# Nanobody variants against a bacterial BolA family transcriptional regulator

Target, a BolA family transcriptional regulator or one domain of it: MGVAGEERRARIEAKLRERLAATHVEVLDESHLHAGHAGAASGGGHFRATIVSGRFAGLTRVRAQQLVYEALADEMGGAIHALAMRTLTPEAWRESEGGAERAPTAASRSTPSASS

Starting nanobody, numbered sequentially along the chain: QVQLQESGGGLVQPGSSLRLSCAASGFTFDEYIMHWVRQAPGKGPEWVSSISVNGRVINYATSVKGRFSISRDNPSKTLYLQMNSLRPEDSAVYYCAANGGGTYGLDPGEYEYRGQGTQVTVSS

Here is the predicted structure of the unmutated complex.
Amino acid sequence: MGVAGEERRARIEAKLRERLAATHVEVLDESHLHAGHAGAASGGGHFRATIVSGRFAGLTRVRAQQLVYEALADEMGGAIHALAMRTLTPEAWRESEGGAERAPTAASRSTPSASS
Amino acid sequence: QVQLQESGGGLVQPGSSLRLSCAASGFTFDEYIMHWVRQAPGKGPEWVSSISVNGRVINYATSVKGRFSISRDNPSKTLYLQMNSLRPEDSAVYYCAANGGGTYGLDPGEYEYRGQGTQVTVSS
């Protein structure tokens, strides 16, 4: 992916971070996995995003996804041809990232553990 | 069972308008992103337009922007495509399609559900 592709990826990341007040954002450009698909004529890309935001708390997955689509509305159909996403609260992200009870060091009491 | 049934196609002259409808049943319509996709004879499927679950995010292919208008009516579980200023290159079978979950995909072969299609033919 060239300079224009990285600028596009970074712009998408910045919009997600700012518009959703996200505490963590990962945007991956997966266009190379879909080369030759419908995106060639439009120049659009295939992206995968993980977005962590407190604004997703209390929302259904569909409602959280809708907030993401609204945050990226000016990119959809142009720079973004396809978007796969994970929408997580900060609490869910900490559990997804590695589960505290599954990652303590064996020799040390300094590693916190999740309790039931 | 899931059903998507398109209607409203026909044979028209260039410059004409048509309104397509897609009646949905068998799934929670207001939780699905809806799309229009078209396929001309001898060509691959081409994405036309998408509309988010609440109708607030709408996108169009460059080839139809400014001429086509997508809408949905969630109470009646119906998706629409208003096609204005039709051109011969708009001739195709038009399908409605649906995605649930965390994917807003524009690749026509990756939709969760797709209808049988309605033929639109624009010729002088």

All structures and binding effects described here were computed, and none was measured.

## Candidate 1: D107R

The first swap reversed the charge of binder D107 in CDR3, which lay against target H46 and hydrogen-bonded to both H46 and H81. Predicted affinity fell sharply, and the starting design remained the incumbent. The candidate could not be placed reliably on the target. A long, positive arginine was probably a poor substitute for a short carboxylate accepting hydrogen bonds from the histidines.

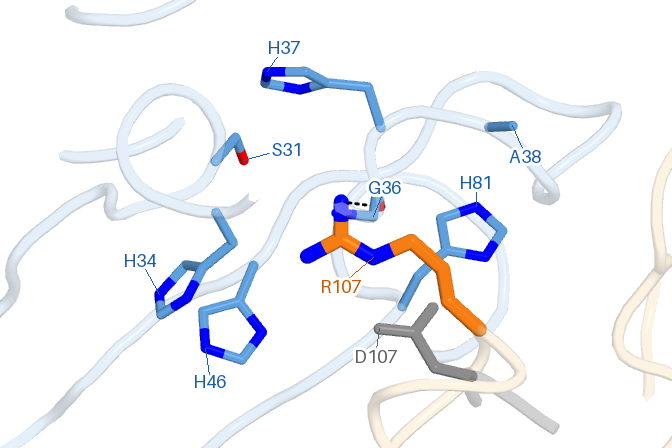
Binder swap D107R, with the old side chain in gray, the new one in orange and target residues, including H34, H46 and H81, in blue. Here and below, any dashes link polar atoms that lie close in one sampled model; only those that persist from model to model count as bonds in the text.

## Candidate 2: V57F+Y104F

Binder V57 in CDR2 rested on the target's helical Y69, E70 and A73. Binder Y104 in CDR3 touched target Y69 and M76 and paired its backbone with L83. The double swap was disfavored by the calculation and dropped. Its binding geometry was uncertain, and this result alone could not separate added bulk at 57 from the missing hydroxyl at 104.

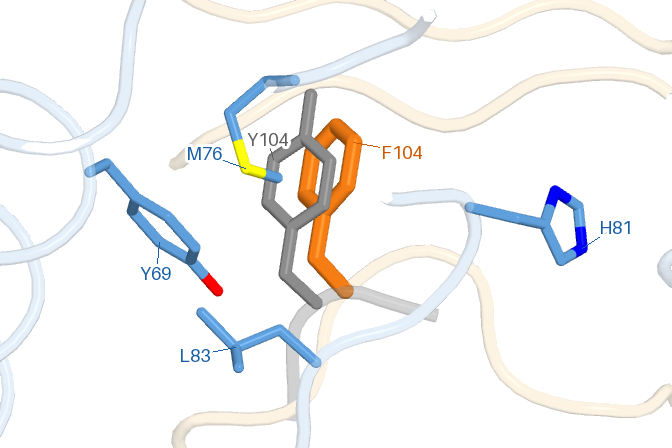
Binder swap Y104F beside target Y69, M76, H81 and L83.

## Candidate 3: N54D+Y104F

Y104F was next paired with a swap at binder N54, a CDR2 residue that leaned on target Q66 and hydrogen-bonded to it. This candidate came out behind the starting design in the prediction. No dependable complex emerged. Aspartate adds a negative charge and cannot donate a hydrogen bond as asparagine does, which may have mattered, though neither swap was isolated here.

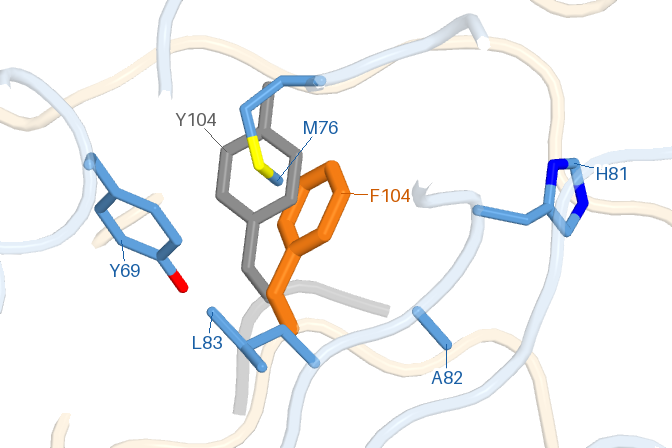
Binder swap Y104F with target Y69, M76 and H81 through L83.

## Candidate 4: G105T

Binder G105 in CDR3 only grazed H81 and A82 on a target strand. With threonine there, the modelled interaction got much stronger, and the candidate became the incumbent.

T105 settled against target A82. New hydrogen bonds also ran from the backbones of binder G101 and G102 to target Y69 and Q65, respectively, and from binder Y104 to the backbone of target G77. Threonine is beta-branched and favors an extended backbone, so it plausibly both filled a gap and steadied the stretch of loop that paired with the strand.

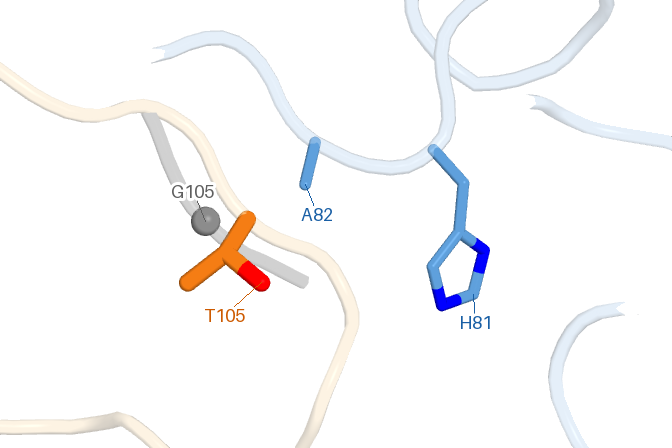
Binder swap G105T next to target H81 and A82.

## Candidate 5: D30E

In CDR1, binder D30 made only glancing contact with target V62. Lengthening it to glutamate left predicted affinity about level, and the swap was not kept. E30 found no lasting partner, which suggested a position too peripheral to matter much. Elsewhere, binder Y104 gained contact with target H81.

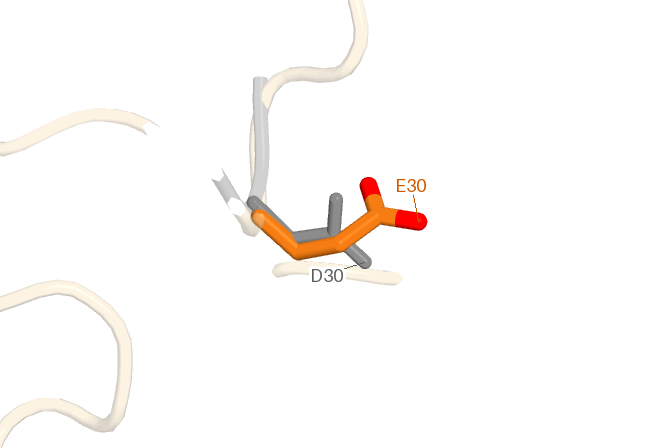
Binder swap D30E, with no target residue near enough to be drawn.

## Candidate 6: Y104F

This time Y104F came alone. In the incumbent, binder Y104 lay against target Y69 and M76 and hydrogen-bonded to the backbones of G77 and L83. The predicted effect was neutral, so tyrosine stayed.

F104 lost the bond to target G77 but kept the other contacts, adding a backbone hydrogen bond to Y69 and contact with H81. The ring and backbone apparently mattered more than the hydroxyl. That pointed to V57F and N54D as the likelier causes of the earlier losses, although those candidates lacked T105.

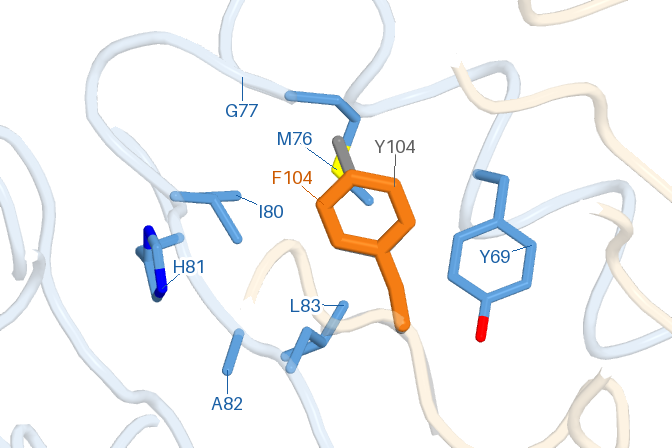
Binder swap Y104F among target Y69, M76, G77, H81 and L83.

## Candidate 7: L106R

Binder L106 in CDR3 touched target G77 and H81 and paired backbone to backbone with H81. Arginine was favored by the calculation and joined T105 in the incumbent.

R106 kept the contacts with target H81 and added hydrogen bonds to the backbone of G78 and I80. Exposed carbonyls in a loop are good partners for arginine, which probably explained the gain. Nearby, binder Y104 moved its hydrogen bond from target G77 to the M76 backbone, while binder N59 lost its own bond to M76.

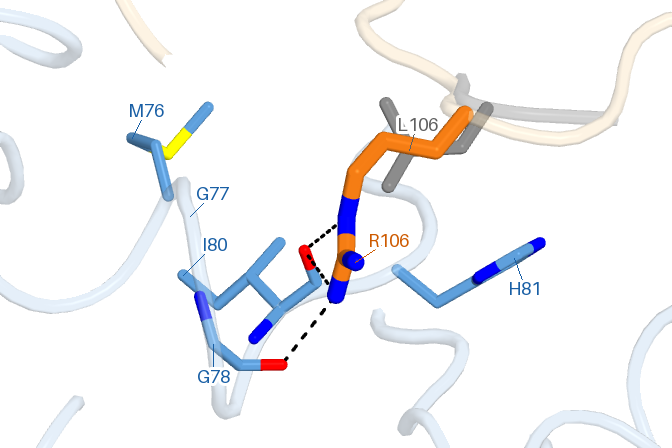
Binder swap L106R beside target M76, G77, G78, I80 and H81.

## Candidate 8: V57N

A polar side chain replaced binder V57, which sat against target Y69, E70 and A73. The candidate came out even in the prediction, and valine was retained. N57 still touched target Y69 and formed a hydrogen bond to Q66. However, binder S52 lost its bond to that glutamine, and binder N59 lost contact with target G77. Gains and losses seemed to cancel.

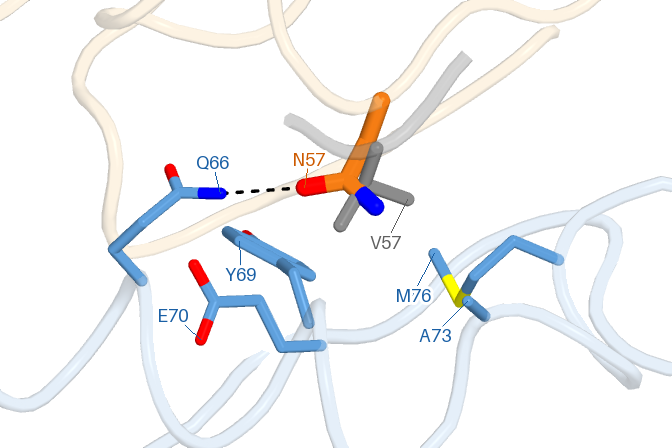
Binder swap V57N facing target Q66, Y69, E70 and A73.

## Candidate 9: N59Y+G101H

Binder N59 in CDR2 rested against target M76 and G77, and the backbone of binder G101 in CDR3 hydrogen-bonded to target Y69. The predicted effect of enlarging both was negative, leaving the incumbent in place.

Y59 contacted target A73 and M76, while H101 merely brushed Q65. Target Y69 lost its contact with binder V57 and its hydrogen bonds to the binder backbone at 101 and 104. The extra bulk may have disturbed the fit around that tyrosine, but either swap could have been responsible.

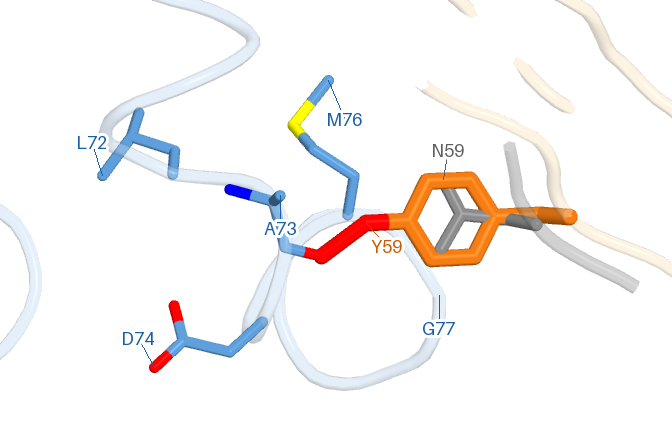
Binder swap N59Y near target A73, M76 and G77.

## Candidate 10: V53P+G100D

Binder V53 in CDR2 touched target V62 and Q66, whereas binder G100 in CDR3 had no consistent partner. Predicted affinity rose, and both swaps were carried forward.

P53 sat against target V62 and Y69, and D100 formed a salt bridge with target R61. Binder S52 also reached target Y69, and binder N54 gained a backbone hydrogen bond to Q66, although some hydrogen bonds to target Y69 and E70 disappeared. Proline may have fixed CDR2 in a shape suited to the helix, and aspartate may have helped through charge or by restraining CDR3. Their shares could not be separated.

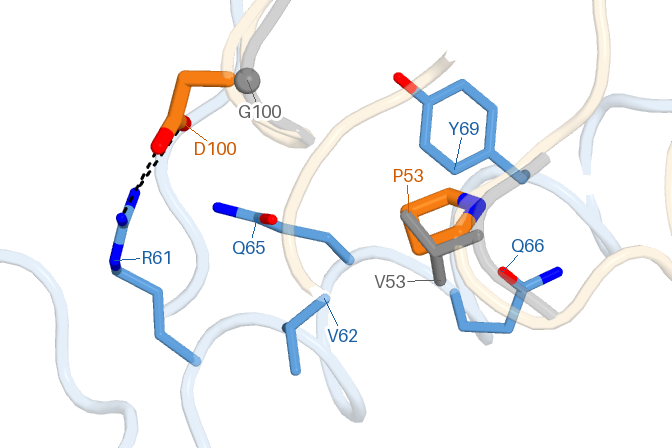
Binder swaps V53P+G100D with target R61, V62, Q65, Q66 and Y69.

## Candidate 11: N59Y

In the new incumbent, binder N59 touched target M76 and G77 and hydrogen-bonded to the G77 backbone. With tyrosine as the only swap, the modelled interaction got weaker, and asparagine stayed.

Y59 spread over target A73, M76 and G77 without that hydrogen bond, and the salt bridge from binder R56 to target E70 was lost. Since both candidates carrying Y59 fell behind, this spot beside the target loop probably suited a compact polar residue better than a large ring.

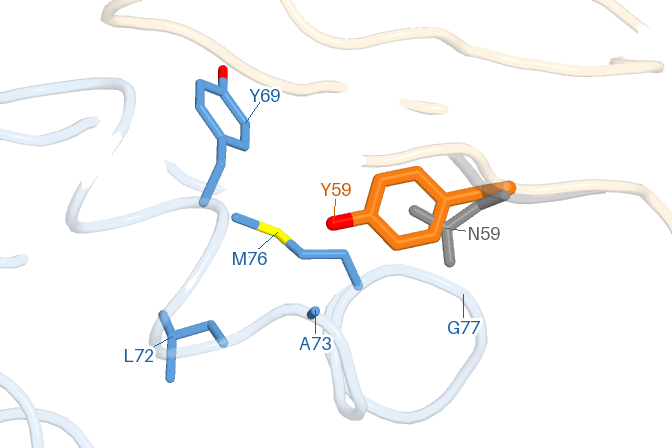
Binder swap N59Y with target Y69, L72, A73, M76 and G77.

## Candidate 12: R56L+E110N

Two binder charges were removed together: R56 in CDR2, salt-bridged to target E70, and E110 in CDR3, which skimmed target H34. The calculation showed no real preference, and neither swap was adopted. L56 scarcely reached target E70, and N110 held no stable contact. Unless the swaps offset each other, the salt bridge contributed little.

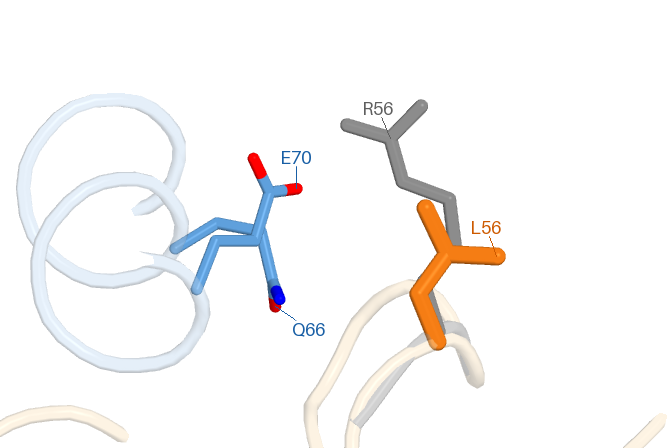
Binder swap R56L near target Q66 and E70.

## Candidate 13: R106E

This swap reversed the charge of binder R106, which lay against target H81 and hydrogen-bonded to the backbones of G78, I80 and H81. It came out far behind in the prediction and was discarded.

E106 kept no persistent contact, and the nanobody shifted on the target. Even CDR2 suffered, as binder S52, P53 and N54 lost contacts with target Y69, V62 and Q66, respectively. Glutamate cannot donate hydrogen bonds to carbonyls and was likely repelled by them, while also lacking the nonpolar surface of the original leucine.

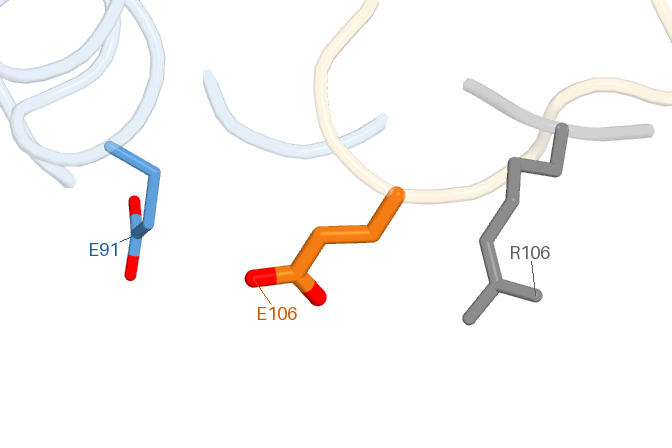
Binder swap R106E, with the old binder laid onto the new pose and target E91 drawn.

## Candidate 14: R56K

Binder R56, the partner of target E70, was exchanged for another positive residue. Predicted affinity hardly moved, and the incumbent stood. K56 made only faint contact with target Q66 and E70 and formed no salt bridge. As with leucine, the ion pair looked dispensable, so its loss was unlikely to explain the N59Y result.

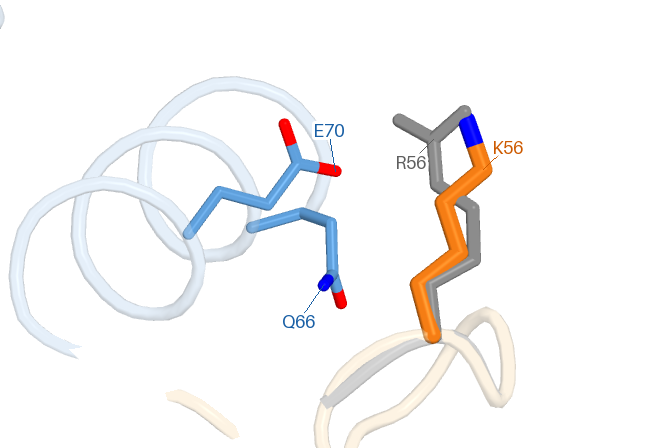
Binder swap R56K beside target Q66 and E70.

## Candidate 15: N54Y

Binder N54 rested on target Q66 and hydrogen-bonded to it through both side chain and backbone. Tyrosine left the modelled interaction about as strong as before and was not carried forward. Y54 kept the backbone bond and covered target V62, R63 and Q66, while binder S52 and P53 lost contact with target Y69. The broader surface may have made up for those contacts and the missing side-chain bond.

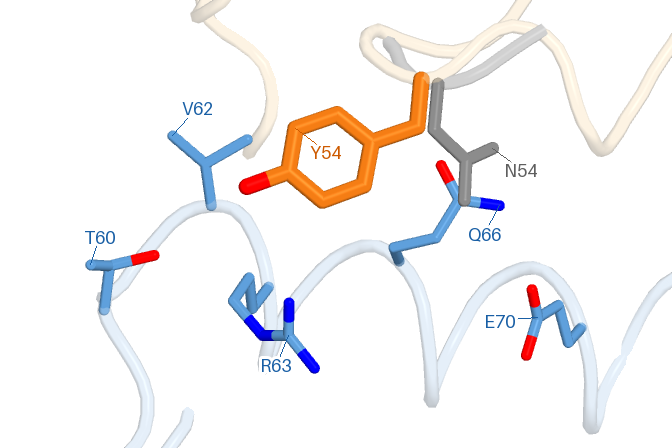
Binder swap N54Y among target V62, R63, Q66 and E70.

## Candidate 16: D100I

A hydrophobic residue replaced binder D100, which formed the salt bridge with target R61. The predicted effect was negligible, and aspartate remained.

I100 had no regular target partner. Binder P53 gained contact with target Q66, and binder S52 lost contact with Y69. The salt bridge therefore seemed unnecessary, and the gain from V53P+G100D may have come from the proline or simply from replacing a flexible glycine.

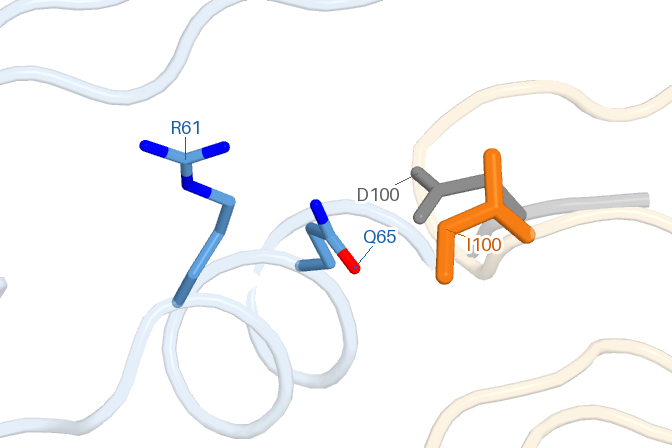
Binder swap D100I near target R61 and Q65.

## The final incumbent: V53P+G100D+G105T+L106R

Candidate 10 was the best design overall. It came out far ahead of the start in the prediction, with a confidently modelled interface.

Final sequence: QVQLQESGGGLVQPGSSLRLSCAASGFTFDEYIMHWVRQAPGKGPEWVSSISPNGRVINYATSVKGRFSISRDNPSKTLYLQMNSLRPEDSAVYYCAANDGGTYTRDPGEYEYRGQGTQVTVSS

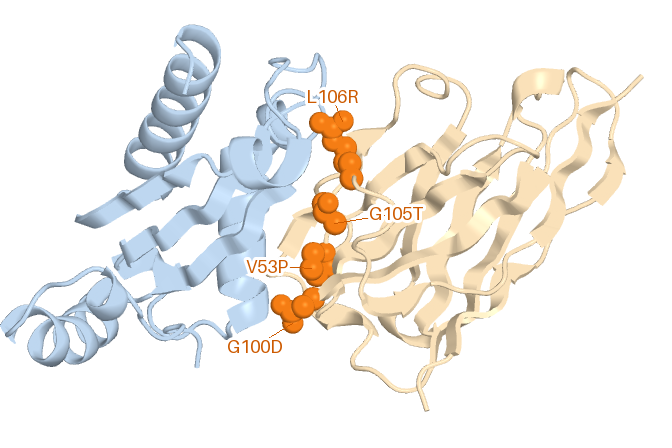
The whole final complex, with the target in pale blue, the binder in pale orange and the side chains that differ from the start as orange spheres.

## What this target wants from a binder

The predictions favored a CDR3 that paired its backbone with target H81, L83 and M85 and carried suitable side chains along that strand. These were an aromatic ring at binder 104 against target Y69 and M76, threonine at 105 against A82, and arginine at 106 donating hydrogen bonds to the target loop. Aspartate was much preferred to arginine at binder 107, although its starting histidine contacts were not among those of the final interface.

Along the target helix, the calculation favored binder P53, introduced together with D100, and a compact N59 by the adjoining loop. It tolerated asparagine or tyrosine at binder 54 and valine or asparagine at 57. The salt bridges from binder 56 and 100 each appeared optional.

The predictions argued most strongly against charge reversal at binder 106 or 107, and also against tyrosine at 59. V57F, N54D and G101H deserved caution, though each appeared only in a disfavored pair.